# Side-chain swaps in an antibody Fv against a response regulator receiver protein

Target, a response regulator receiver protein from Desulfonatronospira: MTTSQVLFISTEDHDEQVQNMLVDYGVQVTKISSMQELKEPETKGEYSIVFLDLDLPCVSNNSIYWLRKMTGQAWIIGLSSKRYHPELKESMRSDIFAVLGKPAHSRELQYCLHSLFDLQDG

Starting Fv: VH: EVQLVESGGGLMRPGGSLKLSCAASGFTFSDYEMSWVRQTPEKRLEWVAYISDDGEDIYYADTEKGRFTISRDNAKNTLYLQLSSLKIEDTAMYYCVRLPYAVLLLEYWGQGTSVTVSS VL: DIKMTQSPSSMYASLGERVTFTCKASQDISGHLSWFQQRPGKSPKTLIYRAKFKHDGVPSRFSGSGSGQDYSLTISSLEYEDMGVYFCLQHYDEPYTFGGGTKLELK

Backbone model:
């Protein structure tokens, strides 16, 4: 069993850069295509970080709230084609740590990962 | 290596207009959201305006409603603030500020350009 | 608008002392708070974001803490270059608003 798990919820290929960078952190990475897959026993559990594709049709304040509960209060990093999400204001306040573009800028991604993993190490 | 250089400030009478510019270098300007923040002579910091990376989303602080216009020219790596109907309370150092891609903090601040409004 | 209160407006400390700045929000801002340092004659620089995460290049002697309405910035051992004014900013809701600042001076 790994002590740190990272979850990707996306149907797109451009998240490979993020997954490759995560290999350097020695974490286990799980990728699923929808939040519904978290009900399956093999994906159910606690996660440290969730990368959530905000362009997915199921994304809403309610589904993000549910996602945090189902993952053991994981830090959520949004991946999005748009930077501004007024429809997700509640989630931005309570549940989402940061929103990155598609593809993510390496420096900003490293900054987020460094911040979150240093906190866990600290 | 990130550099933000503001210009266009000066001494103005109330009711006047100025256009401030911020020249950006050392990063891909078109990938970043930007803001203007000002610092009064009393050293208080006030958020003035925000613009998204593509210029499609814009916000103003309530006190600047209708008098200021933020814009950007991504081809010239330049951020702008048009100040109109200037008031004495608009006297401040105006800073251009880069926001991170994640829109969570004011990441890099420019050098500032001074605007003085007096009669 | 969310009001951010910093007190005191000035404080004095000696090199090597532990210094703590405080910032209080008028409502719960759920850790959406940044700290900035402005050295004399310079523009502000970001020290801390999201209440506790250090910005790139910030010395280890700086740390942030707090939750809800009450936040702190600590310098574990004051150095000469730490003189200046320290501001907090809430980025929980627009308009984003700053505290009034606390000026740090040497004894």
């Amino acid at each position: 069993m790994t002590t740190s798990q990272v979850l990707f919820i996306s149907t797109e290929d451009h998240d490979e850069q993020v997954q490759n960078m995560l290999v350097d952190y020695g974490v286990q990475v799980t990728k699923i295509s929808s939040m519904q897959e978290l009900k399956e026993p093999e994906t159910k559990g606690e996660y440290s970080i969730v990368f959530l594709d905000l362009d997915l049709p199921c994304v809403s304040n309610n589904s993000i709230y549910w996602l945090r509960k189902m993952t053991g209060q994981a830090w959520i990093i949004g991946l999005s084609s748009k930077r501004y999400h007024p429809e997700l204001k509640e989630s931005m306040r309570s549940d989402i740590f940061a929103v990155l573009g598609k593809p993510a800028h390496s420096r900003e991604l490293q900054y987020c990962l460094h911040s979150l993993f240093d906190l866990q190490d600290g | 290596e990130v550099q933000l250089v503001e210009s266009g400030g000066g001494l103005m009478r109330p009711g006047g207009s100025l256009k401030l510019s911020c020249a950006a270098s050392g990063f891909t300007f078109s990938d970043y959201e930007m803001s203007w923040v000002r610092q009064t002579p009393e050293k208080r910091l006030e958020w003035v305006a925000y613009i998204s990376d593509d210029g499609e989303d814009i916000y103003y602080a309530d006190t600047e409603k209708g008098r200021f216009t933020i814009s950007r020219d991504n081809a010239k790596n330049t951020l702008y603030l048009q100040l109109s109907s200037l008031k004495i309370e608009d006297t401040a150092m105006y800073y251009c500020v880069r926001l991170p891609y994640a829109v969570l903090l004011l990441e890099y601040w420019g050098q500032g350009t001074s605007v003085t409004v007096s009669s | 608008d969310i009001k951010m209160t910093q007190s005191p407006s000035s404080m004095y400390a000696s090199l090597g002392e532990r210094v703590t700045f405080t910032c209080k929000a008028s409502q719960d801002i759920s850790g959406h708070l940044s700290w900035f340092q402005q050295r004399p004659g310079k523009s502000p620089k970001t020290l801390i974001y999201r209440a506790k995460f250090k910005h790139d290049g910030v010395p280890s002697r700086f740390s942030g803490s707090g939750s809800g309405q009450d936040y702190s910035l600590t310098i574990s051992s004051l150095e000469y270059e730490d003189m200046g004014v320290y501001f907090c900013l809430q980025h929980y809701d627009e308009p984003y608003t700053f505290g009034g600042g606390t000026k740090l001076e040497l004894k």

The site spans the target's loop residues Arg83 and Tyr84, the stretch from Arg93 to Phe97, and a largely helical segment from His105 to Leu119. Initially, VH lies against Arg83, Tyr84, His105 and Glu108, while VL reaches Arg93, Phe97 and the helix from Arg107 onward.

All structures and binding effects here are computed, not measured. Numbering is sequential along each chain. Binder residues are labelled VH or VL, and unlabelled residues belong to the target.

## The heavy-chain loops and CDR-L2

The VH D53N, D57H and P100L swaps are predicted to boost affinity greatly. In CDR-H3, VH Pro100 has no stable contact, whereas leucine lies against Arg107, Glu108 and Tyr111. In CDR-H2, VH His57 keeps the aspartate's contact with Tyr84, and VH Asn53 gives up a marginal one with Arg83. The Fv repositions: VH Glu33 pairs with Arg83, though close to the like-charged Glu108, and the VH Ala102 backbone hydrogen-bonds to Glu108. The added nonpolar contact plausibly helps, but no swap is isolated. This mutant becomes the current lead.

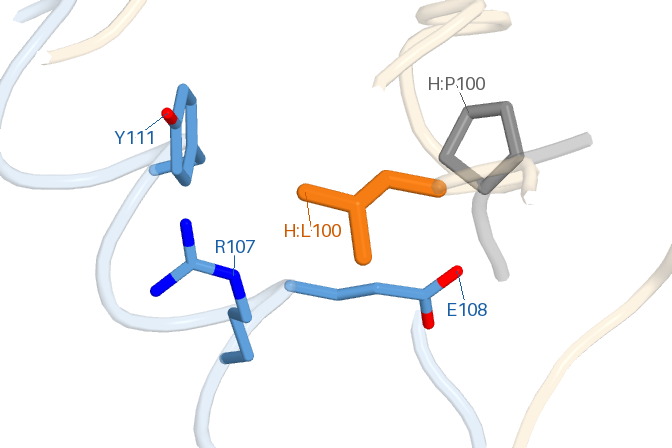
VH P100L beside target Arg107, Glu108 and Tyr111, with the old side chain gray, the new one orange and target residues blue. Dashes in these pictures mark polar contacts in a single prediction; some don't hold up in repeat predictions, and the text doesn't count them.

For the mutant combining VH E107W with VL R50L, K52F and H55M, predicted binding is sharply diminished. No reliable pose emerges, so the new contacts are unknown. In the lead, VH Glu107 forms a salt bridge with Arg107, VL Arg50 hydrogen-bonds to the Phe97 backbone, VL Lys52 rests on Leu119, and VL His55 hydrogen-bonds to Tyr111. Replacing so many polar groups with hydrophobic ones may remove the bonds that orient the Fv.

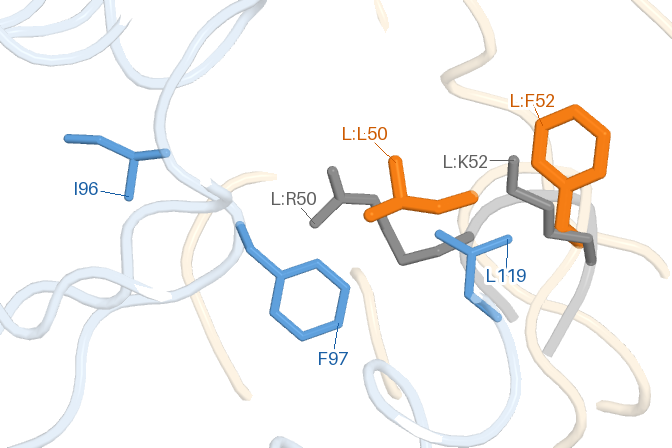
VL R50L and K52F with target Ile96, Phe97 and Leu119.

As a result of VH D31Y in CDR-H1, computed affinity decreases. The aspartate only grazes His105, while tyrosine contacts both His105 and Glu108 and hydrogen-bonds to the latter. However, VH Tyr32 leaves His105, and VL Tyr49 loses its bond to the Tyr111 backbone. The larger ring seems to gain its contacts at the expense of others.

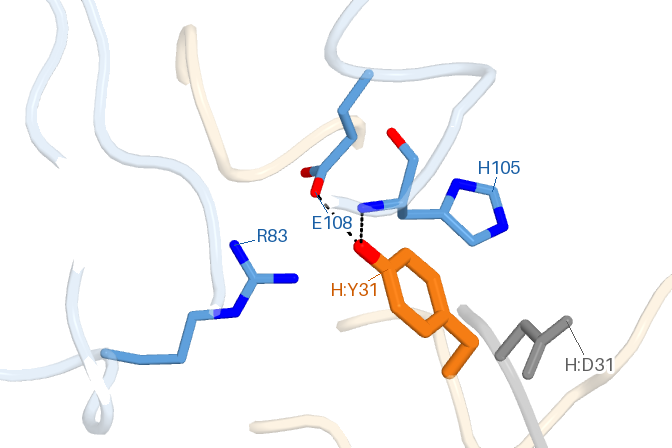
VH D31Y with target Arg83, His105 and Glu108.

Carrying VH E33D, the Fv probably binds about as well as the current lead. The shorter acid retains the Arg83 salt bridge and no longer crowds Glu108. VH Asn53 gains a hydrogen bond to Arg83, while VL Asp93 loses packing against Arg93. Either acid appears adequate here, and the lead is unchanged.

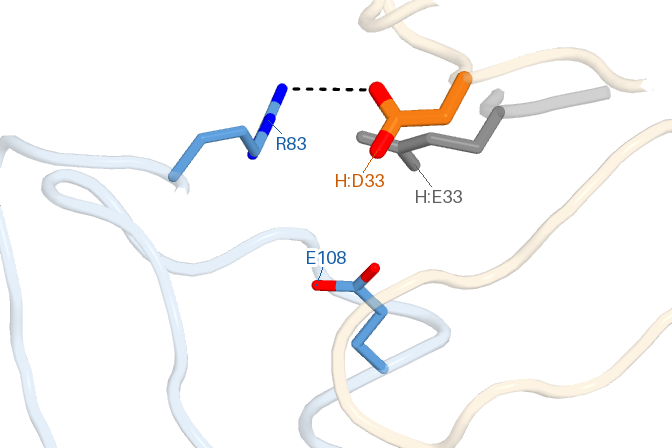
VH E33D with target Arg83 and Glu108.

According to the structural model, VH E33D, L99I, Y101F and L104K together increase binding. VH Asp33 again pairs with Arg83, and VH Phe101 preserves the tyrosine's packing on Arg83 and backbone bond to Glu108, suggesting that the hydroxyl is dispensable. VH positions 99 and 104 make no lasting target contact before or after. VH Ala102 gains a main-chain hydrogen bond with the strand residue Val99, and VH Asp31 engages His105, although VH Leu100 leaves Arg107 and VL loses two bonds to Tyr111. Since E33D alone is neutral, the gain probably involves the CDR-H3 swaps, perhaps through loop shape. All four are carried forward in the new lead.

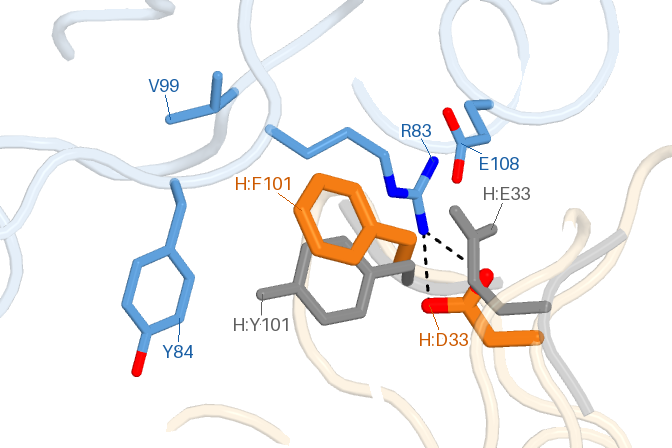
VH Y101F and E33D with target Arg83, Tyr84, Val99 and Glu108.

## The Phe97 patch and the Tyr111 helix

The VL Y49M, F53L and D93R swaps are expected to compromise affinity severely. VL Phe53 covers a mostly hydrophobic patch of Trp75, Phe97, Ser115, Leu116 and Leu119; leucine no longer reaches Trp75 or Leu116. VL Met49 still touches Phe97 and Tyr111 but lacks the tyrosine's hydrogen bond to Ser115. In CDR-L3, VL Arg93 replaces a salt bridge to target Arg93 with a like-charge pairing. Both repulsion and poorer coverage could contribute.

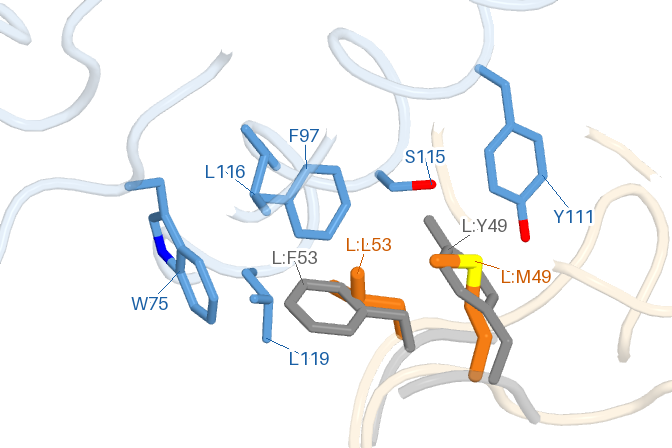
VL F53L and Y49M with target Trp75, Phe97, Tyr111, Ser115, Leu116 and Leu119.

In the mutant with VH Y50R, VH L100Y and VL F53L, modelled binding is much diminished. VL Leu53 again misses Trp75 and Leu116. VH position 50 trades a faint contact with Arg83 for one with Tyr84. VH Tyr100 keeps the leucine's packing and adds backbone hydrogen bonds to Arg107 and Glu108, but VH Asp31 and VH Tyr32 both release His105. F53L is common to this mutant and the previous one, which makes it suspect without isolating it.

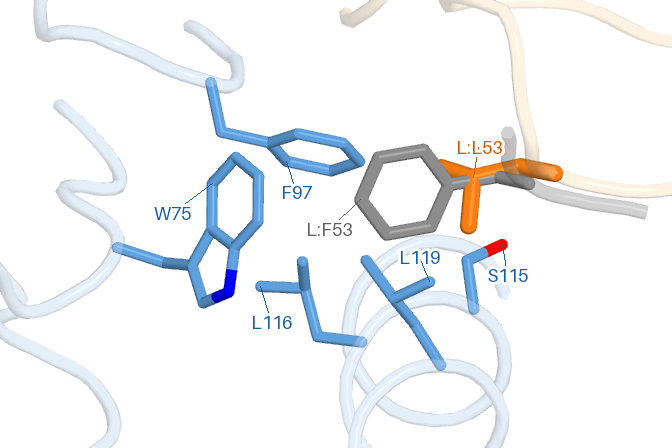
VL F53L with target Trp75, Phe97, Ser115, Leu116 and Leu119.

With VH A102V, VL K54S and VL D56F, predicted affinity holds. VH Val102 extends its packing to Ala98, Leu100 and Cys112 but loses the alanine's main-chain bond with Val99. VL Phe56 exchanges the Arg107 salt bridge for contact with His114 while staying on Tyr111, and VL Ser54 drops a marginal Tyr111 contact. Added packing may offset the lost polar bonds. The lead stays as it is.

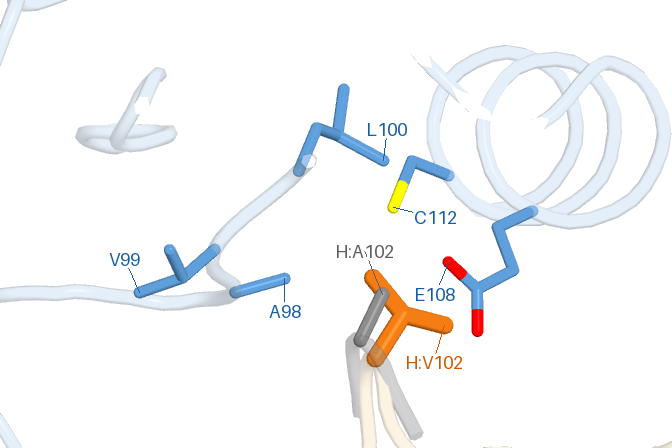
VH A102V with target Ala98, Val99, Leu100, Glu108 and Cys112.

Carrying VH D33A, V103M and L105Y, the Fv is probably a weaker binder than the current lead. VH Ala33 cannot pair with Arg83. VH Met103 moves from the valine's place on Phe97 and Tyr111 to Met92, Ile96, Phe97 and Ala98, while VH Tyr105 gives up the leucine's Tyr111 contact and bonds to the Phe97 backbone. The pose shifts and CDR-H1 loses His105. The new contacts apparently fail to replace the old anchors.

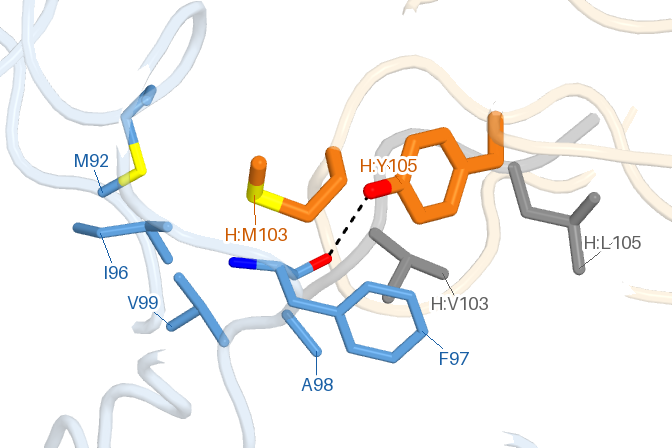
VH V103M and L105Y with target Met92, Ile96, Phe97, Ala98 and Val99, the old binder superposed on the new pose.

In the structural model, the framework swap VL Y49H increases binding. Tyrosine touches Phe97 and Tyr111 and hydrogen-bonds to Ser115; the smaller histidine confines itself to Tyr111, both packing and hydrogen-bonding there. VL His55 loses its own bond to Tyr111, and VL Asp56 its packing on that ring. Histidine may be the better-placed partner, but the contacts alone do not explain the gain. The swap is kept, and this mutant is now the current lead.

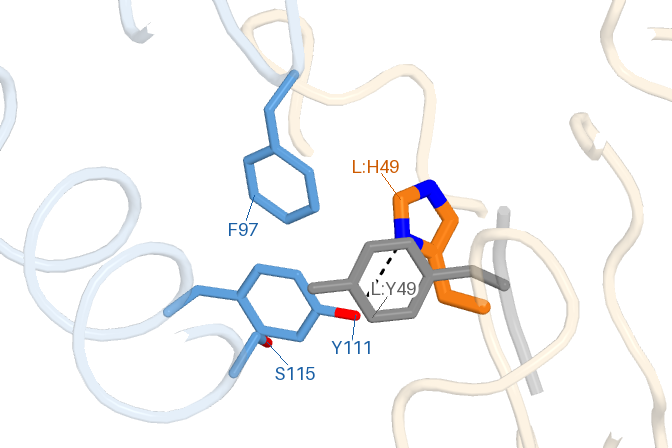
VL Y49H with target Phe97, Tyr111 and Ser115.

The combination of VH H57L with VL S30G, F53R and Y92P is predicted to compromise affinity. VL Arg53 retains only Ser115 from the patch that phenylalanine covers, and its charge is probably ill suited to that greasy surface. VL Pro92 largely gives up the tyrosine's packing on Arg93. VH Leu57 still meets Tyr84, and VL position 30 remains peripheral. New VH hydrogen bonds to Arg83 do not appear to compensate.

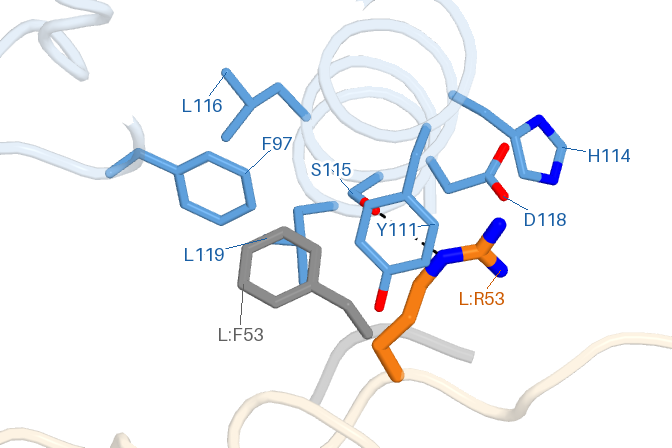
VL F53R with target Phe97, Tyr111, His114, Ser115, Leu116, Asp118 and Leu119.

## CDR-H3 and the charged residues around it

For the mutant with VH L100K, VH F101D and VL K54H, computed binding is strongly diminished. VH Lys100 keeps the leucine's contacts and adds a salt bridge to Glu108, and VH Asp101 forms one with Arg83. Lost are the phenylalanine's packing on Arg83 and Tyr84, its backbone bond to Glu108, and CDR-H1 contacts with His105. VL position 54 stays marginal. Charges shed water on entering an interface, and these pairs may not repay that cost.

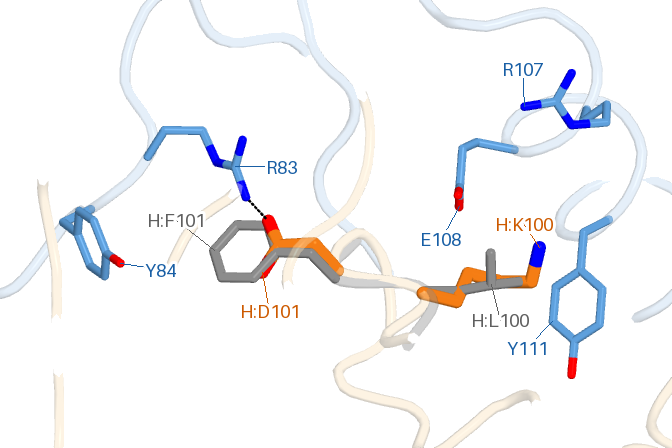
VH L100K and F101D with target Arg83, Tyr84, Arg107, Glu108 and Tyr111.

As a result of VH Y32T and V103I with VL H49V and H55Y, predicted affinity falls steeply. VH Thr32 loses the tyrosine's hold on His105 and Arg107. VH Ile103 touches Phe97 instead of Ala98 and Tyr111, and neighbouring VH Ala102 leaves Glu108. VL Val49 and VL Tyr55 both touch Tyr111, but valine cannot supply the histidine's hydrogen bond. The damage may be spread over several anchors.

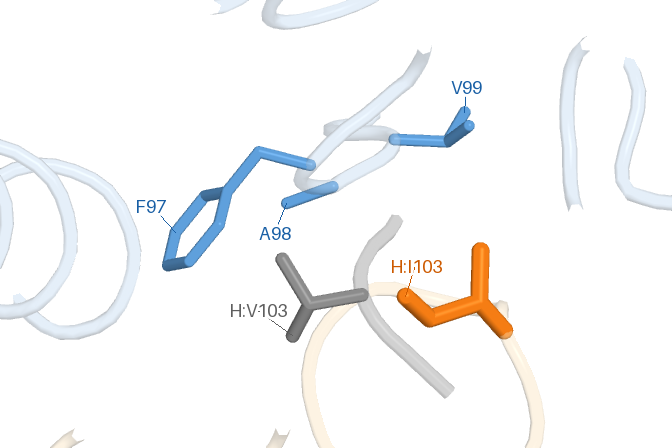
VH V103I with target Phe97, Ala98 and Val99, the old binder superposed on the new pose.

Carrying VH E107P with VL S30T and Y92L, the Fv is probably a far weaker binder than the current lead. VL Leu92 preserves packing on Arg93, and VL Thr30 turns a slight contact into a hydrogen bond with its backbone. VH Pro107, however, loses the salt bridge to Arg107, and VL Asp56 loses its bridge too. Leaving Arg107 without either acid is a plausible cause, and proline may also distort CDR-H3.

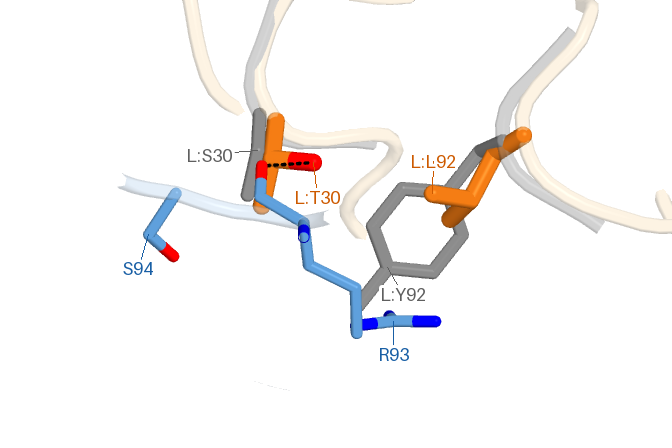
VL Y92L and S30T with target Arg93 and Ser94.

## The assembled interface

The best design carries VH E33D, D53N, D57H, L99I, P100L, Y101F and L104K with VL Y49H. It has a confidently modelled interface and is predicted to bind far better than the starting Fv.

Its sequence: VH: EVQLVESGGGLMRPGGSLKLSCAASGFTFSDYDMSWVRQTPEKRLEWVAYISNDGEHIYYADTEKGRFTISRDNAKNTLYLQLSSLKIEDTAMYYCVRILFAVKLLEYWGQGTSVTVSS VL: DIKMTQSPSSMYASLGERVTFTCKASQDISGHLSWFQQRPGKSPKTLIHRAKFKHDGVPSRFSGSGSGQDYSLTISSLEYEDMGVYFCLQHYDEPYTFGGGTKLELK

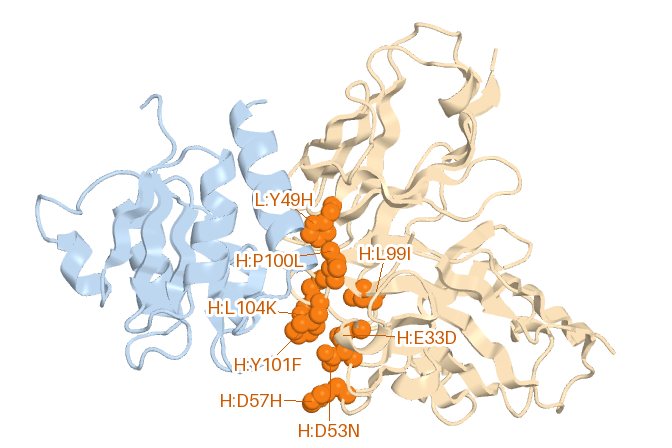
The final complex, with the target pale blue, the binder pale orange and side chains that differ from the start as orange spheres.

The predictions favor a nonpolar centre flanked by acids, although most positions are tested only in combination. In CDR-H3, VH Leu100, Phe101 and Val103 cover the surface from Arg83 to Tyr111, while a small residue at VH 102 lets the backbone bond to Val99 and Glu108. VL 53 suits phenylalanine, which spans the patch from Trp75 to Leu119, and VL 49 suits histidine against Tyr111. The target's arginines call for acids: VH 33 for Arg83, VL 93 for Arg93, and VH 107 for Arg107, where VL Asp56 seems more replaceable. VH Asp31 and VH Tyr32 hold His105, and VL Arg50 bonds to the Phe97 backbone.

The models argue against shrinking or charging VL 53, charging VH 100 and 101, placing tyrosine at VH 31, or stripping the acids that face the arginines. They give little reward for new contacts that displace established ones.